The target is a cytochrome b5 heme-binding domain-containing protein.

Target sequence: MSDKFQPKTAVQLDPPRDDPITIEELSKYDGEQSDKMYIAIKGTIFDVSHNIKAYGIGKGYHVLVGRDASRALGKSSLKPEDTDLAVSWDYSVLDERQLKVLDDWFTFFSNRYNIVGKVSNIPSTSSAAKN

Starting nanobody, numbered sequentially rather than by an antibody scheme: QVQLVESGGGLVQAGGSLRLSCTASGRTDGTNVMAWFRQAPGKERDRVSAIILLGDDTWYHDSVKGRFTISRDNAKNTVYLQMNSLKPEDTAVYYCAARLRPTLGRAEEYDYWGQGTQVTVSS

The two are predicted to dock like this:
Amino acid sequence: MSDKFQPKTAVQLDPPRDDPITIEELSKYDGEQSDKMYIAIKGTIFDVSHNIKAYGIGKGYHVLVGRDASRALGKSSLKPEDTDLAVSWDYSVLDERQLKVLDDWFTFFSNRYNIVGKVSNIPSTSSAAKN
Amino acid sequence: QVQLVESGGGLVQAGGSLRLSCTASGRTDGTNVMAWFRQAPGKERDRVSAIILLGDDTWYHDSVKGRFTISRDNAKNTVYLQMNSLKPEDTAVYYCAARLRPTLGRAEEYDYWGQGTQVTVSS
């Protein structure tokens, strides 16, 4: 007896790829500039192209496509301040509870979508005050 | 500060159907899982079905598989439970609940609860 969420169809995943993909290149995989839709979580890039119902143009979660969505997923927020391309990758703002939410999403995506690369140029923080 | 409001309960004969609705209001970013629980008199609250609000993934208790279907309108903060082939043992108060983590949870791990809606299945 399973005590886990079940996908509607069986999932078969390709071996993960680790190709470096820049933030700029990632932003092109948005279902408009490319037929592919990619979302990154903690720098790992997932191909979500087949889930048009969730991520397609005009769908509620399209705002996550073409970027690292770690902040938005950890905060459970689709607001512009959490999805904007310039900040969406920066999950350093998450507290301990939100980090657990983000990790649960990473596991969920890892069980559903092919991993097609890694984001190669996540901006470093420039704030020395965090030290 | 998410409020959950259930509707669609009522009295139905065995073999009949009902559709429950659960509408979330308040903060738009408050939940990742919506679940239906039910509680018959003298019993604990039992998870009946659940859905992750992002994606197609669902869960059903074995006693309702094939008879109940959980669904969501992605454009709305509303989750539905279609209950077919109802049996007298389905009689309970049905509660909608929500949590932030995108995993199944035990009743005590759910952050938000509705007031409940009565479903009564007569023979």
């Amino acid at each position: 007896m399973s005590d886990k969420f079940q996908p509607k169809t069986a999932v078969q995943l390709d071996p993960p790829r680790d190709d470096p993909i820049t933030i700029e290149e990632l932003s092109k995989y948005d279902g408009e500039q490319s037929d592919k839709m990619y979302i990154a979580i903690k720098g790992t890039i997932f191909d979500v192209s087949h889930n048009i119902k969730a991520y397609g143009i005009g769908k509620g979660y399209h705002v996550l496509v073409g970027r690292d969505a770690s902040r938005a997923l950890g905060k459970s927020s689709l607001k512009p301040e959490d999805t904007d391309l310039a900040v969406s990758w920066d999950y350093s703002v998450l507290d301990e509870r939100q980090l657990k939410v983000l990790d649960d999403w990473f596991t969920f995506f890892s069980n559903r979508y092919n991993i097609v690369g890694k984001v190669s140029n996540i901006p470093s923080t420039s704030s020395a005050a965090k030290n | 500060q998410v409020q959950l409001v259930e509707s669609g309960g009522g009295l139905v004969q065995a073999g009949g159907s009902l559709r429950l609705s659960c509408t979330a209001s308040g903060r738009t970013d408050g939940t990742n899982v919506m679940a239906w629980f039910r509680q018959a008199p003298g019993k604990e609250r039992d998870r009946v079905s659940a859905i992750i609000l992002l994606g197609d993934d669902t869960w059903y208790h074995d006693s309702v598989k094939g008879r109940f279907t959980i669904s969501r309108d992605n454009a709305k903060n509303t989750v539905y439970l279609q209950m077919n082939s109802l049996k007298p043992e389905d009689t309970a108060v049905y509660y909608c609940a929500a949590r932030l983590r995108p995993t199944l949870g035990r009743a005590e791990e759910y952050d938000y609860w509705g007031q409940g809606t009565q479903v009564t299945v007569s023979s």

All structures and rankings here came from computed predictions, not from measurements.

The first round made the mutation V33I in the binder's CDR1, and the design ranked worse than the start. Both valine and isoleucine lay against target F5, so the contacts did not explain the drop. Several other binder side chains surrounded the same ring, which may have left little room for an extra methyl group. The starting design remained the current lead.

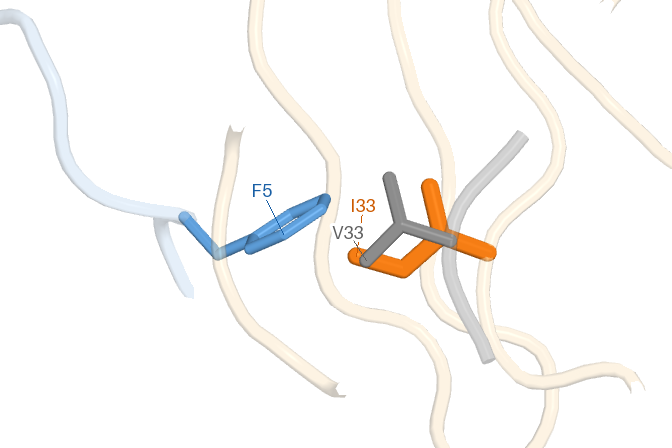
V33I beside target F5, with the old side chain in gray, the new one in orange and the target in blue. Dashes in these pictures mark polar contacts in a single prediction; the text follows the consensus of the predictions, so the two can differ.

Round two combined L54Y in CDR2 with T103I and L104Y in CDR3, and it scored below the current lead. Binder L54 had rested among target Y55, Y61, W105 and F109. The tyrosine kept Y61 and W105, reached L73, S76 and L78, and formed hydrogen bonds with Y55 and the backbone of S76. Binder residue 103 moved from target D104 to K4 and F5, while Y104 lost the leucine's hold on target D3, K4 and F5. The nanobody shifted, and its V33, A50 and I52 all came away from F5. Breaking up that hydrophobic cluster probably outweighed the new contacts, although no single mutation could be blamed.

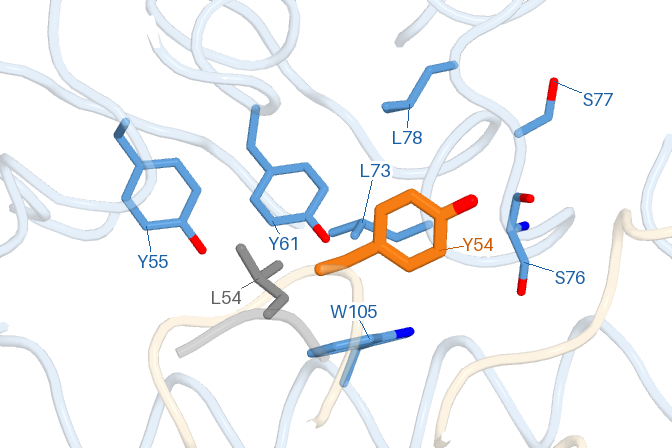
L54Y among target Y55, Y61, L73, S76, L78 and W105.

In round three, R27G in CDR1 left predicted binding about unchanged. The arginine had sat near target K79, placing two positive charges close together, whereas glycine made no lasting contact. Binder D56 also lost touch with target K8. Any repulsion was perhaps too mild to matter, or its relief was offset, and the mutation was not kept.

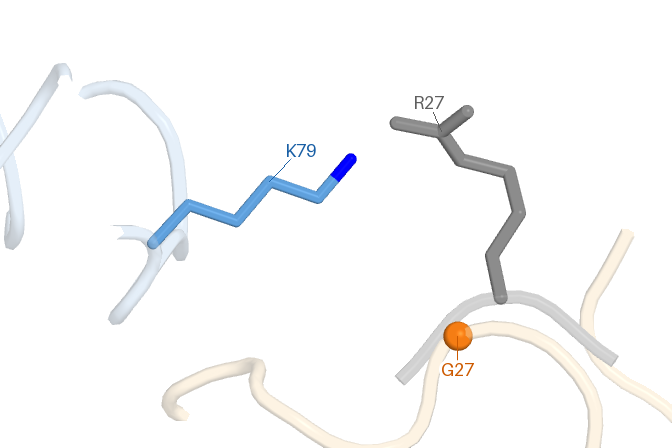
R27G near target K79.

Round four introduced P102E in CDR3, which was predicted to diminish binding greatly. Proline had lain against D104 and W105 on a target helix, and with glutamate the nanobody could no longer be placed reliably. A likely reason was that the mutation set a negative charge beside the acidic D104 while depriving W105 of a nonpolar partner.

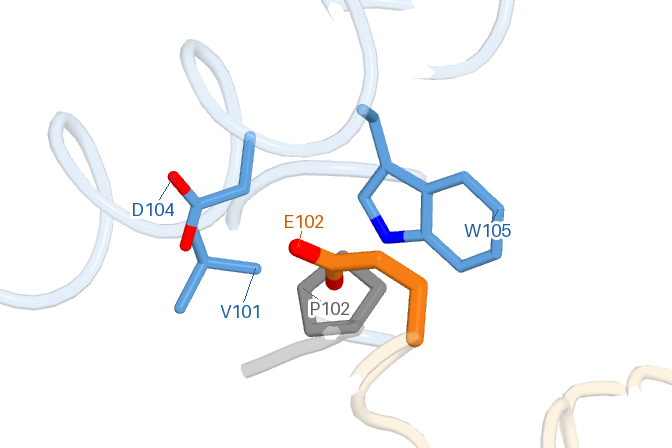
P102E with target V101, D104 and W105.

With A50F in CDR2, the design of round five ranked far worse than the current lead. Alanine had touched target F5, and the mutant had no dependable binding arrangement. Two aromatic rings can pair well, but only when there is space for both. Where a methyl group already reached the target, a phenyl ring probably crowded F5 out.

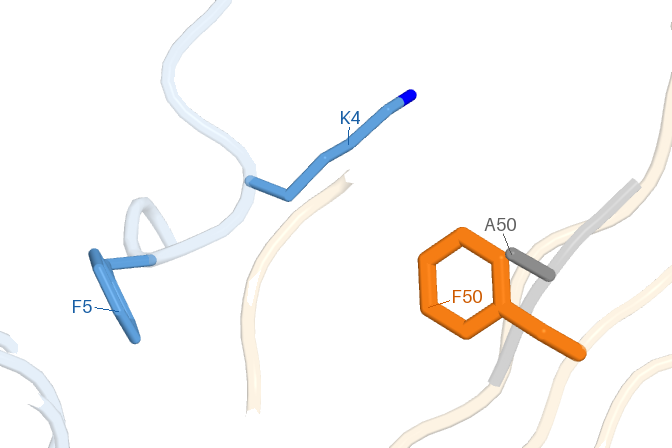
A50F next to target K4 and F5.

Round six made L54R and G55S in CDR2 together with R101Y in CDR3, and the result was much less likely to bind, by the model. In the current lead, L54 occupied the target's aromatic patch around Y61 and W105, G55 only grazed target N51, and R101 formed a salt bridge with target D104. The mutant's position was too uncertain for new contacts to be read. Putting a charge in a hydrophobic site, restricting a flexible glycine and removing an ion pair were all plausible costs, but this round could not separate them.

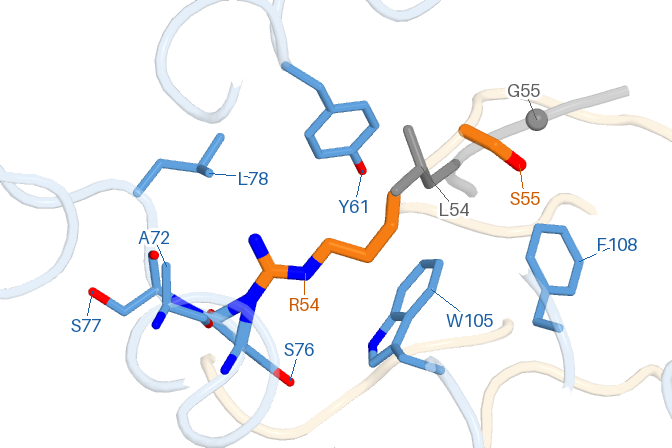
L54R and G55S with target residues including Y61, S76, L78, W105 and F108.

The mutation in round seven was L104R in CDR3, and the design was predicted to bind more weakly. Leucine had lain along target D3, K4 and F5. Arginine kept D3 and F5 and added a main-chain hydrogen bond with D3, but its charge found no salt bridge there. Elsewhere, binder D56 parted from target K8, and binder D57 from target Q6 and P7. The charged side chain may have loosened the fit along the target's N-terminal loop.

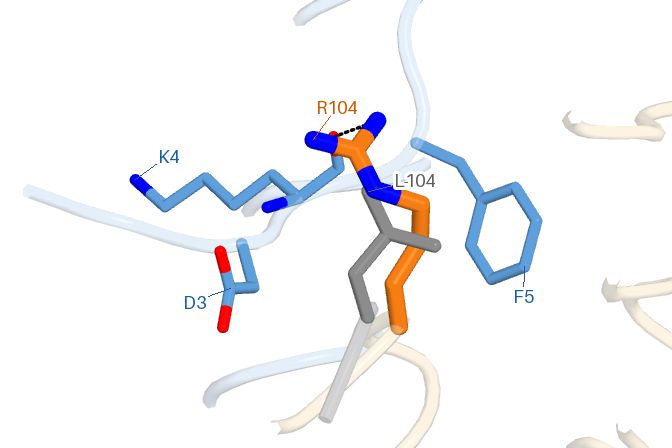
L104R alongside target D3, K4 and F5.

Round eight made D57E in CDR2, which ranked better. Like the aspartate, glutamate formed a salt bridge with target R112 and lay against P7, F108 and R112. It gave up F5 and Q6, and the binder also lost the contact from D56 to target K8 and the backbone hydrogen bond from T58 to target Q6. The gain therefore did not come from a longer list of contacts. One inference was that the extra methylene let the carboxylate meet R112 with less strain. D57E was carried forward in the current lead.

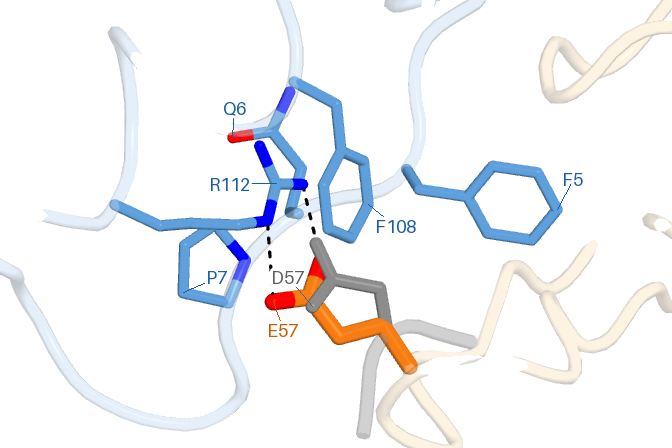
D57E with target F5, Q6, P7, F108 and R112.

In round nine, L104F scored far below the current lead. Phenylalanine retained none of the leucine's contacts with target D3, K4 and F5, and the nanobody moved so that its T103 met K4 and F5 instead. Binder V33 and A50 lost F5, and framework residue R47 lost its salt bridge with target D3. The rearrangement resembled that of round two, which had put tyrosine here, suggesting that a rigid ring fitted this site poorly.

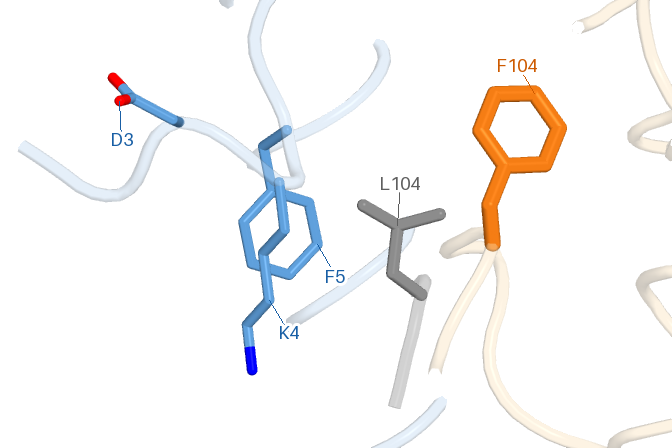
L104F beside target D3, K4 and F5.

P102M, made in round ten, ranked about level with the current lead. Proline had touched target V101, D104 and W105; methionine exchanged V101 for F108 and made a backbone hydrogen bond to D104. Unlike proline, methionine has an amide hydrogen to donate. Binder R101 also settled against target K100 and D104, but binder N32 and I52 lost W105, and T103 lost D104. Gains and losses apparently cancelled, and proline stayed.

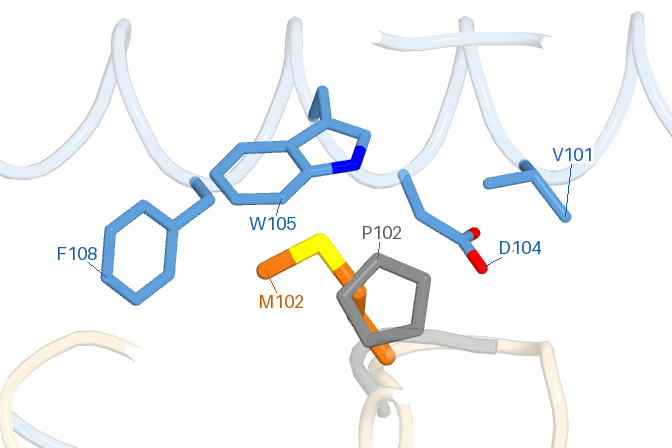
P102M with target V101, D104, W105 and F108.

Round eleven brought D56G in CDR2, and the mutation was predicted to boost binding. In the current lead the aspartate had formed a salt bridge with target K53, whereas glycine had no stable partner, so the contacts did not account for the improvement. Exposed salt bridges often contribute little, and glycine may have let the loop turn more easily. The design carrying D56G and D57E became the current lead.

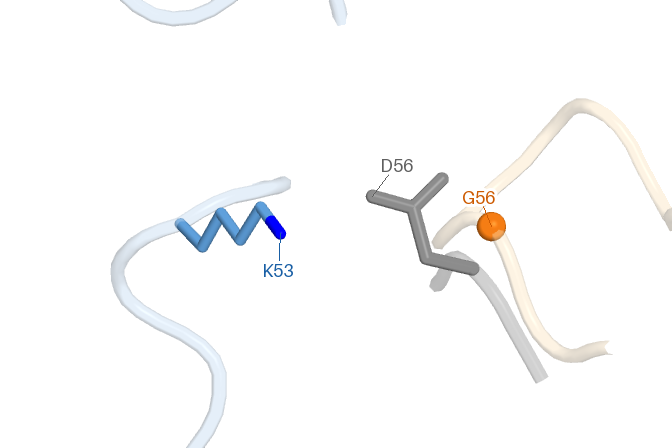
D56G near target K53.

Round twelve made L54F, and the design ranked worse. Leucine had touched both Y61 and W105 of the target, but phenylalanine held only Y61. With these neighbors in the binder, the larger ring seemed unable to seat itself in the aromatic patch.

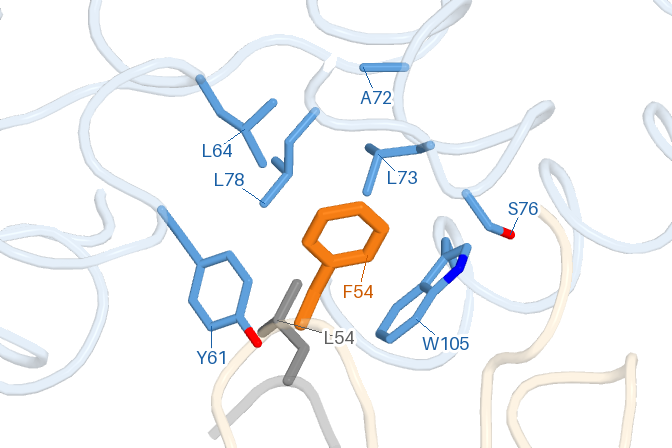
L54F among target residues including Y61, L64, L73, L78 and W105.

The reversion E57D in round thirteen was predicted to weaken binding. The salt bridge with target R112 survived, but the shorter side chain traded close packing against F108 and R112 for a contact with F5. This agreed with round eight: at equal charge, the longer acid was preferred, whether binder position 56 held aspartate or glycine. E57 was retained.

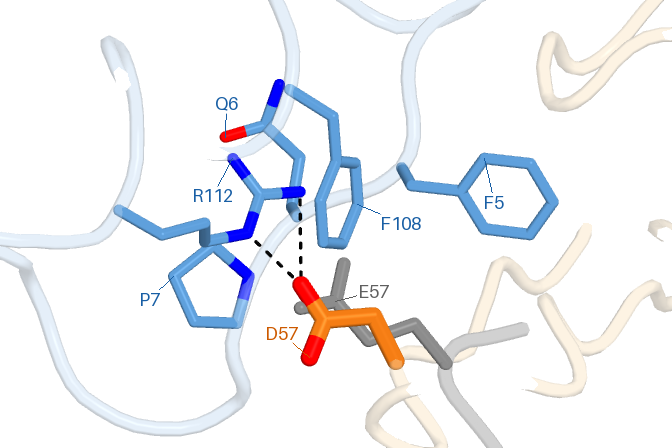
E57D with target F5, Q6, P7, F108 and R112.

Round fourteen repeated P102M, now alongside G56, and it scored below the current lead. Methionine again swapped target V101 for F108 and made the backbone hydrogen bond to D104, and binder R101 again reached target K100. However, binder I52 lost target W105, N32 lost its hydrogen bond to target S76, and E57 moved from target F108 to P7. The methionine's new contacts appeared to come at the expense of those made by the other loops.

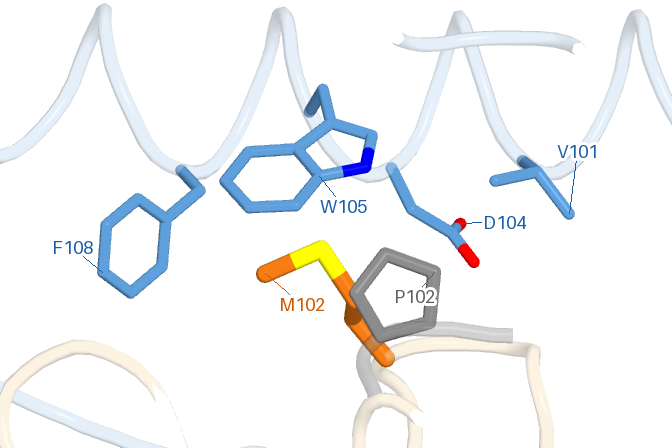
P102M beside target V101, D104, W105 and F108.

Round fifteen combined I52L and L54F in CDR2 with P102M in CDR3, and the design was predicted to bind more tightly. Binder L52 kept the isoleucine's contacts with target F5 and F108 but released W105. F54 now spread across target A54, Y55, Y61, W105 and F108, while M102 lay against target D104, W105 and F108 and made its backbone hydrogen bond. Binder G55 gained a backbone hydrogen bond to target K8, E57 gained F5, and R101 gained K100. In exchange, binder N32 lost its bond to target S76, and E57 no longer pressed against F108 and R112, though its salt bridge remained.

L54F and P102M had each ranked worse alone on this same lead, so the effects were not additive. Moving the branch point at position 52 may have made room for the larger side chains around W105, but I52L was never tested alone, and F54 and M102 could also have helped each other. All three mutations passed into the current lead.

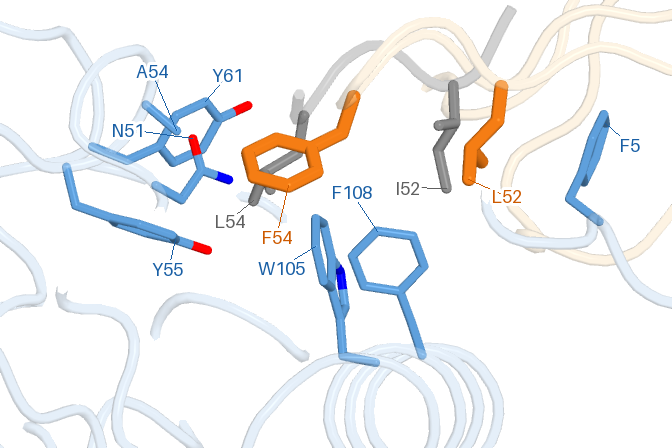
L54F and I52L with target F5, N51, A54, Y55, Y61, W105 and F108.

In round sixteen, the reversion F54L ranked far worse. Leucine still touched target Y61, W105 and F108, but it no longer reached A54 and Y55. This isolated the phenylalanine as important in its new setting, probably because the ring spanned more of the patch. The preference was the opposite of that in round twelve, so the better residue at position 54 depended on what occupied position 52, position 102 or both. F54 was kept.

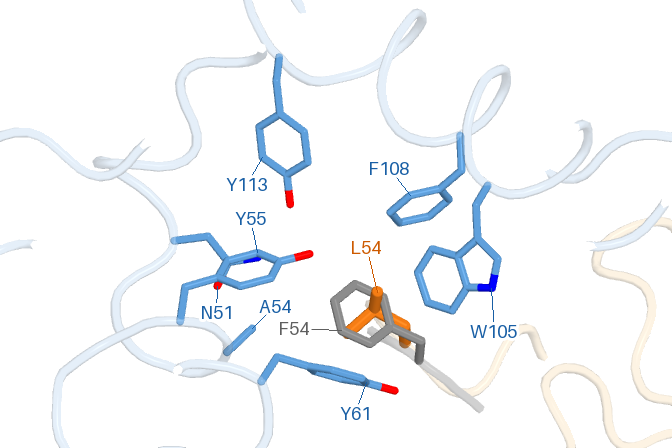
F54L among target residues including A54, Y55, Y61, W105 and F108.

The best design overall came from round fifteen and carried I52L, L54F, D56G, D57E and P102M. It ranked far better than the start, and its interface was predicted with confidence.

Final sequence: QVQLVESGGGLVQAGGSLRLSCTASGRTDGTNVMAWFRQAPGKERDRVSAILLFGGETWYHDSVKGRFTISRDNAKNTVYLQMNSLKPEDTAVYYCAARLRMTLGRAEEYDYWGQGTQVTVSS

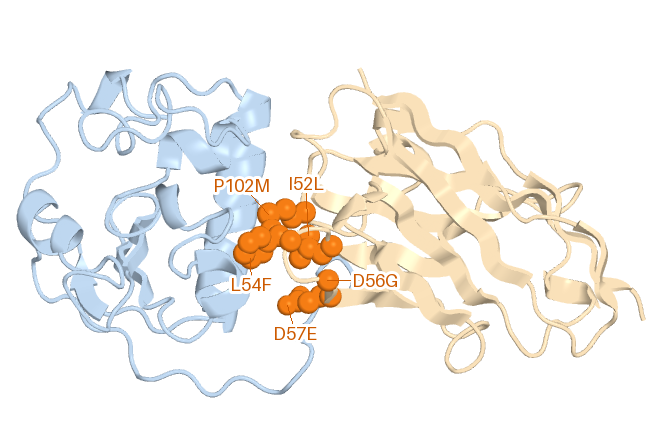
The whole final complex, with the target in pale blue, the binder in pale orange and the side chains that differ from the start as orange spheres.

The predictions favored a binder that enclosed target F5 with aliphatic side chains of modest size: V33, A50, L52 and L104, the last also holding target D3. At the target's aromatic patch of Y55, Y61, W105 and F108, they favored phenylalanine at binder position 54, with methionine at 102 sharing W105 and F108, when these came as a set with L52. Around this nonpolar core, the best design paired binder E57 with target R112 and binder R101 with target D104. Glutamate was preferred to aspartate at 57, and glycine to aspartate at 56.

The predictions disfavored extra bulk at binder positions 33 and 50, a ring or arginine at 104, and an acid at 102 facing target D104. Tyrosine or arginine at 54 and the loss of R101 also appeared in lower-ranked designs, though only alongside other mutations. Even phenylalanine at 54 and methionine at 102 brought no predicted gain when introduced singly.